The target is a bacterial VOC domain-containing protein, of which this sequence may be a single domain. Its binding site spans two loops, a piece of strand and part of a helix.

Target sequence: MHKVEHIGIAVKDLASANELFSKLLHTKPYKTETVESEAVSTSFFAVGDTKIELLEATAPDSAIAKFIEKRGEGIHHIA

The starting binder is an antibody Fv with one heavy and one light chain: VH: QVQLQHSGGGLEQPGGSLRISCAASGFTIIDSFMSWVRQAPGKGLQWVSTIKVRSGRTHYADSVRGRFTVSRDTSKNMVYLQMNSLRVEDTALYYCVKWDVYNNFWGQGTLVTVSS VL: DIQMTQSPATLSVSPGETVTLSCRASQSVDDSLAWYRHKAGQAPMILVSGASNRASGAPARFSGSGYGTEFTLTITSLQSEDFAVYYCLQSKGIGFTFGQGTKVEVK

Residues are numbered sequentially along each chain, not by an antibody convention. On the target, one loop holds Lys12 and Asp13. The strand residues Glu56 and Ala57 lead into the other loop, made of Thr58, Ala59, Pro60 and Asp61, and the helix presents Ala63, Ala65, Lys66 and Glu69.

All structures and binding outcomes here are predicted by computation, and none has been measured. Each variant is made from the best design so far, called the parent, and is compared with it.

What does heavy Phe33→Val do in the first heavy-chain binding loop? The variant is predicted to bind far more weakly. In the parent, the phenyl ring lies against target Thr58, Ala59 and Pro60, whereas with valine the model finds no reliable placement for the antibody. Valine is hydrophobic too, but is probably too short to cover this stretch of loop. The parent is kept.

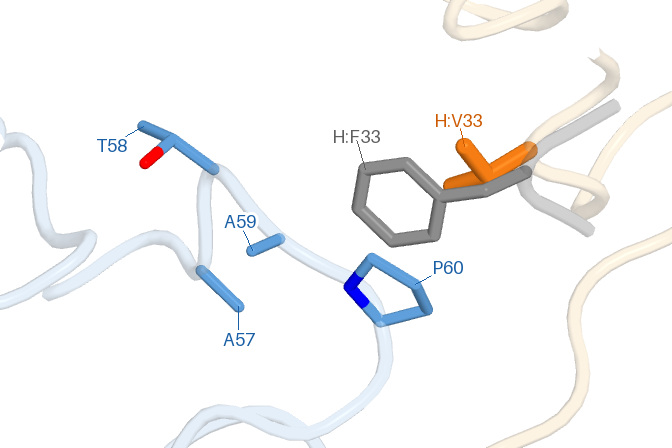
Heavy Phe33→Val, with the old side chain in gray, the new one in orange and target Ala57 to Pro60 in blue. Throughout, dashed lines are the polar contacts of just the one model drawn; the text goes by what most predictions agree on, which may be fewer bonds.

How does light Ser91→Asn fare in the third light-chain loop? Computed binding is about the same, and the parent stays. Serine makes a hydrogen bond to target Asp61, which asparagine only grazes. The backbone of light Gly93 picks up a hydrogen bond to that same aspartate, which may make up for the loss.

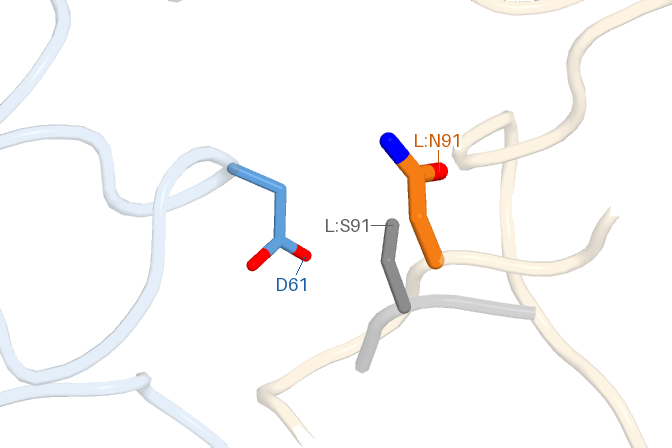
Light Ser91→Asn beside target Asp61.

What happens with heavy Phe33→Ser? It underperforms in silico by a large margin and is dropped. The ring's contact with target Thr58 to Pro60 gives way to a complex too uncertain to interpret. A small, polar side chain presumably offers little in place of a broad nonpolar face.

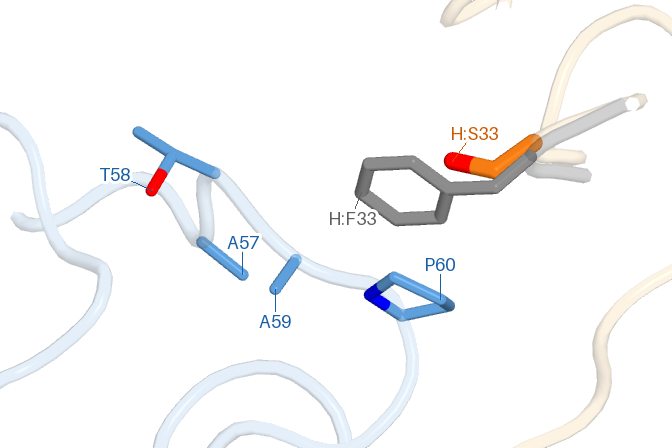
Heavy Phe33→Ser with target Ala57, Thr58, Ala59 and Pro60.

What if heavy Phe33→His is paired with heavy Val101→Tyr, in the third heavy-chain loop? By the model, this variant is less likely to bind. Histidine still meets target Ala59 and Pro60 but no longer Thr58. Valine lay against target Ala65, Lys66 and Glu69, while tyrosine meets Asp61 and Lys66 and bonds to Glu69 through its backbone.

Elsewhere, heavy Lys52 loses its hydrogen bonds to the target backbone and heavy Asp100 nears the like charge of target Glu69, although heavy Arg54 gains a salt bridge to target Asp13. Neither replacement can be blamed alone, and neither is kept.

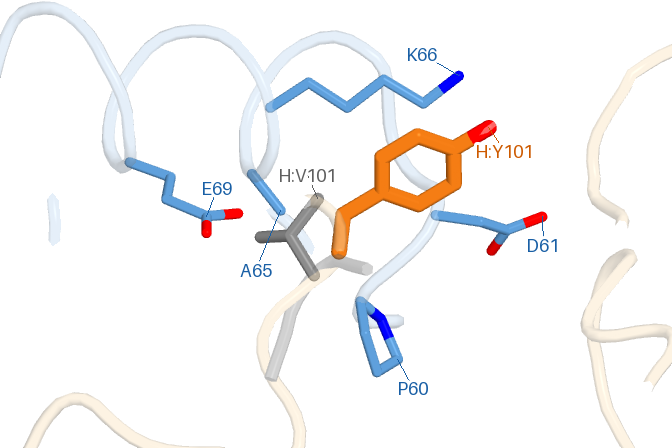
Heavy Val101→Tyr among target Asp61, Ala65, Lys66 and Glu69.

How does the antibody respond to heavy Phe33→Pro? Computed binding goes down steeply, so the parent remains. The contact with target Thr58 to Pro60 is not replaced by any dependable bound arrangement. Proline's small ring is not aromatic and constrains the backbone, but the simplest reading, shared with valine and serine, is that too much surface is lost.

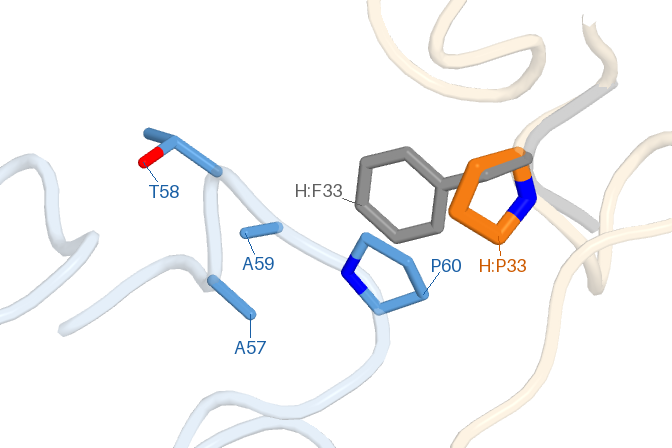
Heavy Phe33→Pro, laid onto the parent's pose, with target Ala57 to Pro60.

What comes of heavy Arg57→Ile, in the second heavy-chain loop? The variant is predicted to bind more tightly and becomes the parent. Arginine formed a salt bridge with target Glu56, whereas isoleucine rests against target Thr58. Heavy Ser55 now hydrogen-bonds to Glu56, and heavy His59 to the backbone of target Thr58. A salt bridge near solvent often contributes little, so trading it for close packing and new hydrogen bonds plausibly explains the gain.

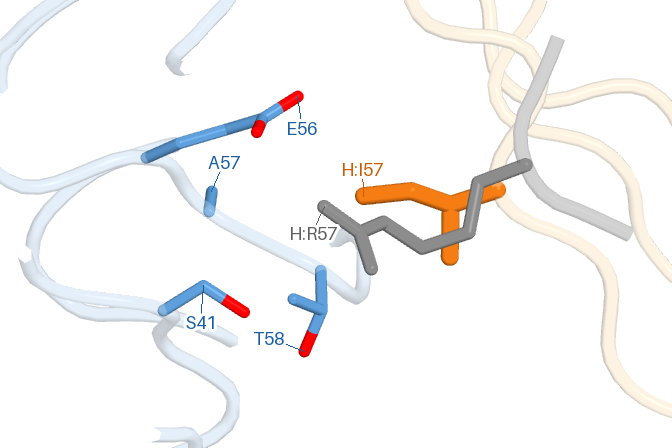
Heavy Arg57→Ile near target Glu56, Ala57 and Thr58.

On this parent, what does heavy Phe33→Trp do? It outperforms in silico and is carried forward along with heavy Ile57. Tryptophan keeps phenylalanine's contacts with target Thr58, Ala59 and Pro60 and extends them to Ala57. Nearby, heavy Asp31 and Ser55 settle against target Lys12 and Asp13 respectively, while heavy Lys52 eases away from target Glu56. Given how the smaller side chains fare, this target loop seems to reward a wide aromatic face.

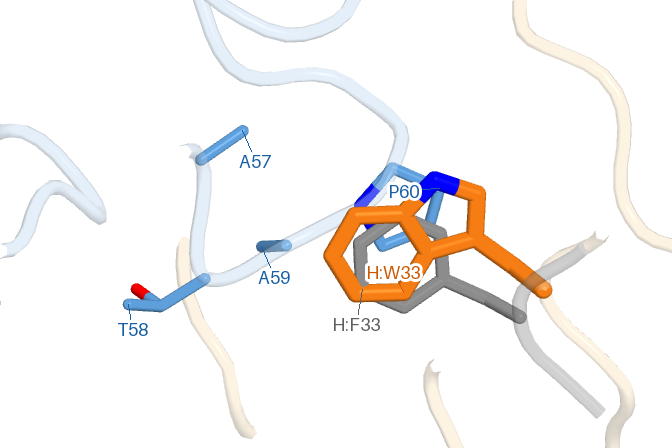
Heavy Phe33→Trp with target Ala57, Thr58, Ala59 and Pro60.

What is the effect of light Asp30→Glu, in the first light-chain loop? Predicted binding is essentially unchanged, and the replacement is not adopted. Neither side chain makes lasting contact with the target, so lengthening the acid by one carbon probably has nothing to act on.

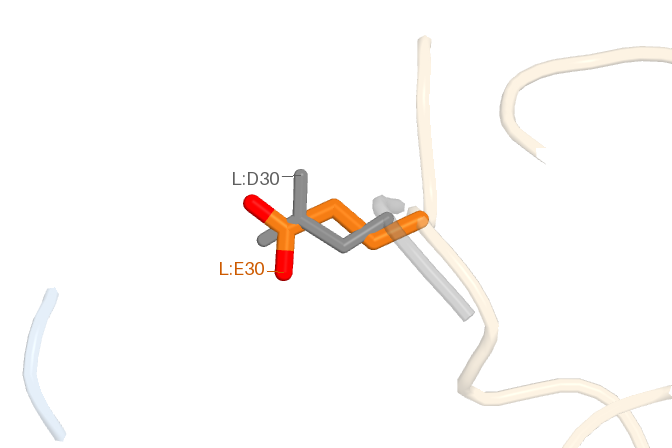
Light Asp30→Glu, with no target residue close enough to draw.

How do heavy Asp31→Gln and heavy Val101→Asn fare together? The pair is predicted to bind much more weakly and is discarded. Aspartate, in the first heavy-chain loop, lay against target Lys12 in a salt bridge, while neutral glutamine has no stable partner. Asparagine retains valine's contacts with target Lys66 and Glu69 and adds hydrogen bonds to Glu69. Heavy Ser55 loses touch with target Asp13. The cost could come from the missing charge pair, from putting a polar group in valine's place, or from both.

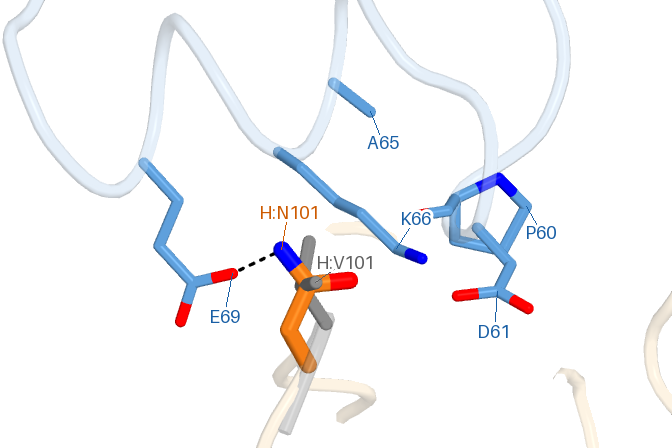
Heavy Val101→Asn among target Asp61, Ala65, Lys66 and Glu69.

What follows from light Ser32→Tyr with light Gly93→Leu, in the first and third light-chain loops? Computed binding goes up, and both replacements enter the parent. Serine only brushed target Asp61, whereas tyrosine reaches across Asp61 and Lys66. Glycine had a faint contact with target Ala59, and leucine has no persistent contact at all.

Around them, light Ile94 now meets target Ala59, heavy Thr50 meets target Pro60, and heavy Val101 meets target Asp61. The tyrosine ring is the more visible contributor, but leucine may reshape its loop, so the credit belongs to the pair.

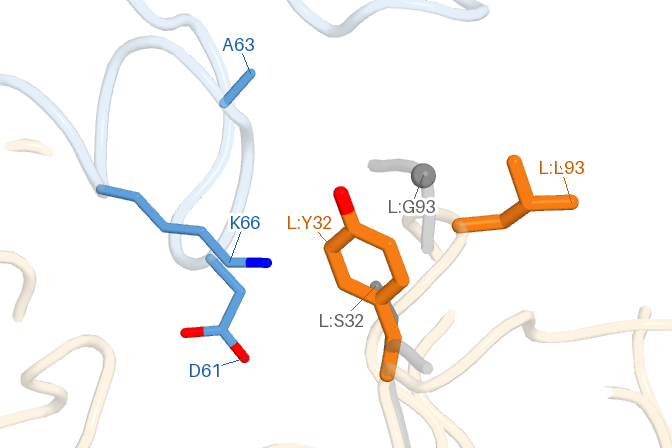
Light Ser32→Tyr and Gly93→Leu with target Asp61, Ala63 and Lys66.

What does the charge reversal heavy Asp100→Lys do in the third heavy-chain loop? The variant performs on a par with the parent in silico and is not kept. Aspartate sat near the negative charge of target Glu69, and lysine lies against that residue without forming a salt bridge. Removing a repulsion looks attractive, but this one apparently costs little.

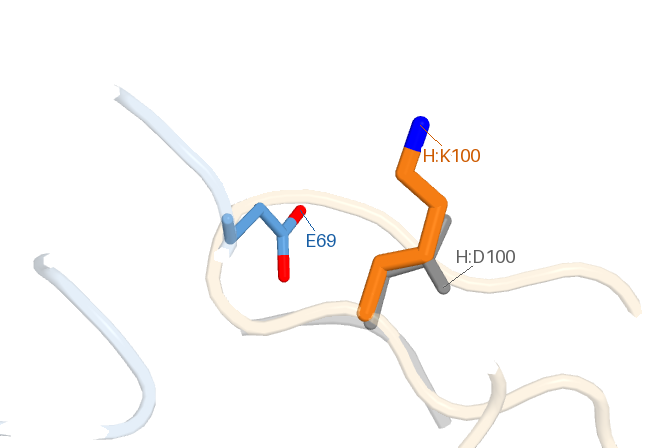
Heavy Asp100→Lys beside target Glu69.

How about heavy Arg54→Lys with heavy Trp99→Tyr, in the second and third heavy-chain loops? The model rates this variant less likely to bind, and the parent stands. Lysine keeps arginine's contacts with target Lys12 and Asp13, without the close approach of like charges. Tyrosine touches target Pro60 as tryptophan did and adds a hydrogen bond to target Asp61, which heavy Val101 no longer reaches. These contacts do not readily explain the decline. A smaller ring over Pro60 may matter, but that replacement is not tested alone.

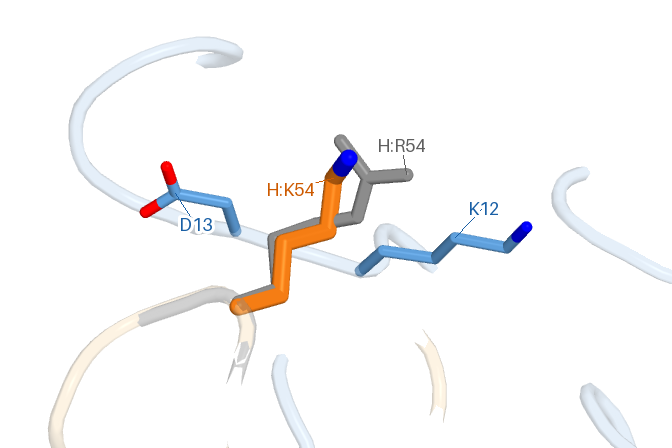
Heavy Arg54→Lys beside target Lys12 and Asp13.

What does heavy Thr58→Lys change in the second heavy-chain loop? Computed binding holds roughly level, and threonine stays. Although its neighbors heavy Ile57 and His59 both engage the target, this position makes no consistent contact with either side chain. Belonging to a binding loop does not put a residue in the interface.

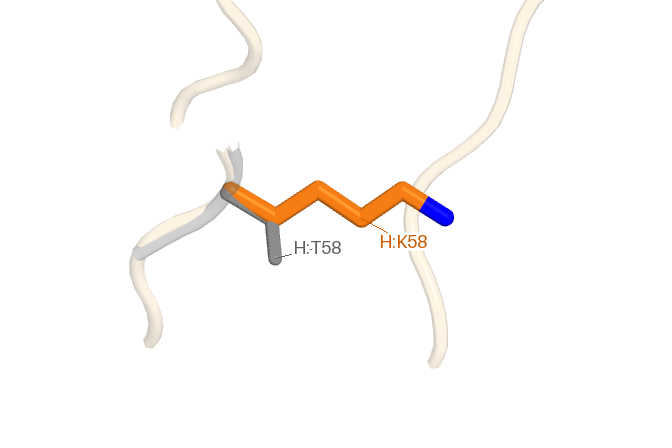
Heavy Thr58→Lys, with no target residue near enough to be shown.

What results from combining heavy Arg54→Phe and heavy Ser55→Trp? The variant underperforms severely in silico and is set aside. In the parent, arginine lies along target Lys12 and Asp13, and serine hydrogen-bonds to target Glu56. With both replaced, the model cannot settle on a bound position. Tryptophan removes the serine hydroxyl, and adjacent bulky rings may crowd this polar patch, though their effects cannot be separated here.

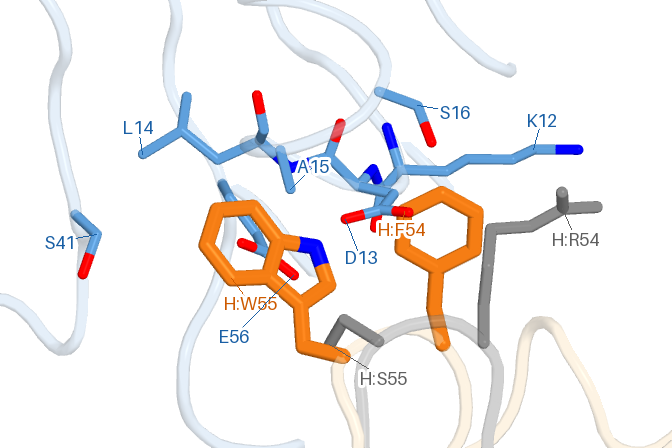
Heavy Arg54→Phe and Ser55→Trp, laid onto the parent's pose, near target Lys12 to Ser16 and Glu56.

How does light Asp30→Glu behave now that light Tyr32 and Leu93 are present? It is predicted to bind about as tightly as the parent, which is retained. Even with the nearby tyrosine touching the target, neither aspartate nor glutamate finds a regular partner there.

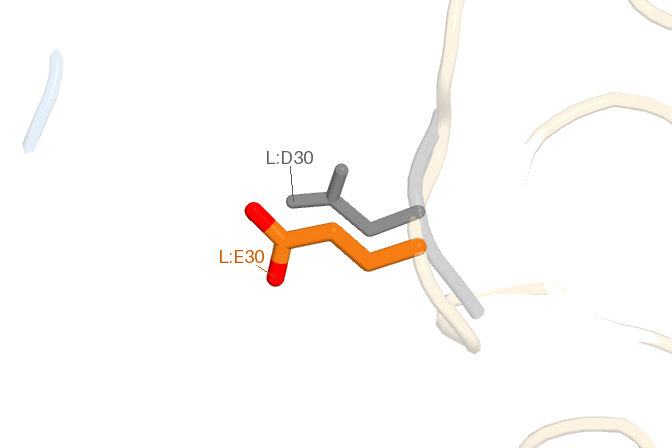
Light Asp30→Glu in the current parent, with no target residue within drawing range.

What do heavy Ser32→Tyr and heavy Asn103→Asp do in the first and third heavy-chain loops? Computed binding goes down, so neither is carried forward. Neither position holds a contact with the target before or after. However, heavy Asp31 loses its packing and salt bridge with target Lys12, while heavy Trp99 gains a hydrogen bond to target Asp61 and heavy Tyr102 reaches target Lys70. The effect appears indirect, with the lost salt bridge perhaps outweighing the additions.

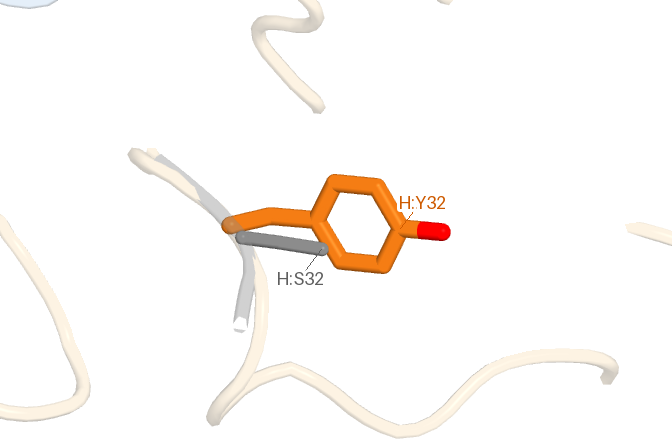
Heavy Ser32→Tyr, with no target residue close enough to appear.

What does heavy Arg54→Tyr do by itself? By the model, the variant is about as likely to bind, and the parent keeps arginine. Tyrosine preserves the contacts with target Lys12 and Asp13 and removes a positive charge next to Lys12. Heavy Ile57 gains contact with target Glu56, while heavy Asp31 fits less closely against Lys12. Since a ring is tolerated here, the earlier loss with heavy Phe54 and Trp55 more likely stems from the tryptophan or the combination.

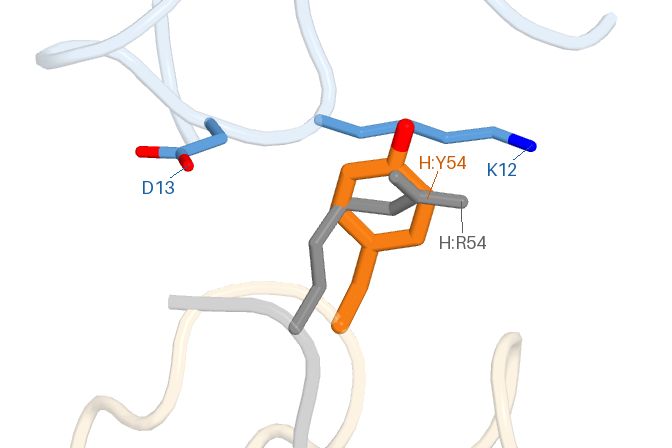
Heavy Arg54→Tyr beside target Lys12 and Asp13.

How does light Ser91→Arg compare with the parent? Computed binding hardly moves, and serine is retained. Its hydrogen bond to target Asp61 gives way to a salt bridge, and the backbones of heavy Tyr102 and Asn103 bond to target Glu69. Meanwhile heavy Thr50 loses its packing with target Pro60, as does heavy Val101 with target Ala65 and Glu69. The polar gains and packing losses may cancel.

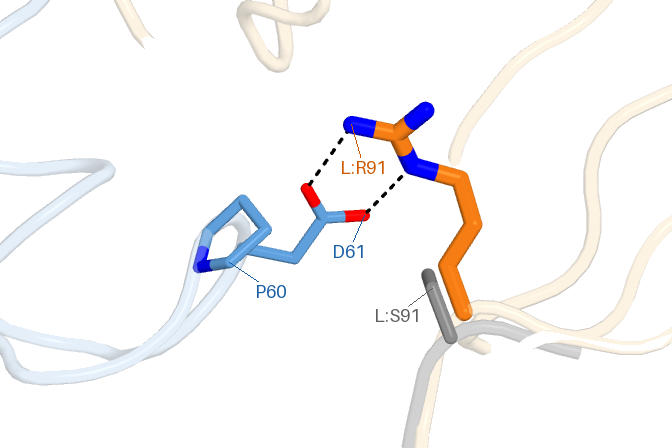
Light Ser91→Arg near target Pro60 and Asp61.

The best design overall carries heavy Phe33→Trp and Arg57→Ile with light Ser32→Tyr and Gly93→Leu. It is predicted to bind far more tightly than the starting antibody, and its interface is modelled with confidence.

Final sequence: VH: QVQLQHSGGGLEQPGGSLRISCAASGFTIIDSWMSWVRQAPGKGLQWVSTIKVRSGITHYADSVRGRFTVSRDTSKNMVYLQMNSLRVEDTALYYCVKWDVYNNFWGQGTLVTVSS VL: DIQMTQSPATLSVSPGETVTLSCRASQSVDDYLAWYRHKAGQAPMILVSGASNRASGAPARFSGSGYGTEFTLTITSLQSEDFAVYYCLQSKLIGFTFGQGTKVEVK

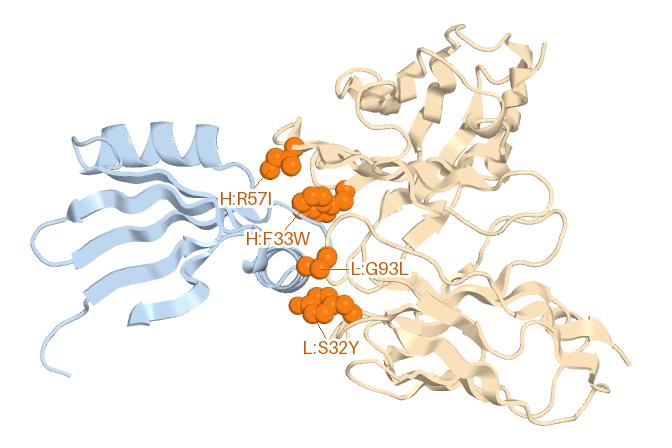
The whole final complex, with the target in pale blue, the binder in pale orange and the side chains that differ from the start as orange spheres.

The predictions favor a binder that closely surrounds the target's Thr58 to Asp61 loop. The clearest preference is a large aromatic side chain at heavy position 33, with tryptophan ahead of phenylalanine. Heavy Trp99 and light Phe96 add rings around target Pro60, and heavy position 57 does better with nonpolar isoleucine than with arginine. Toward the helix, the favored arrangement has heavy Val101 and light Tyr32, the latter tested only together with light Leu93.

On the polar side of the site, the favored design keeps acidic heavy Asp31 against target Lys12, and basic heavy Lys52 and small, hydrogen-bonding heavy Ser55 at target Glu56. Heavy positions 54 and 100 and light position 91 tolerate some change without a computed gain, as do heavy 58 and light 30 outside the contact surface.

The predictions argue against small side chains at heavy 33, paired bulky rings at heavy 54 and 55, and combinations that break the salt bridge of heavy Asp31. They also give little reason to pursue an extra hydrogen bond or charge pair at the expense of existing packing.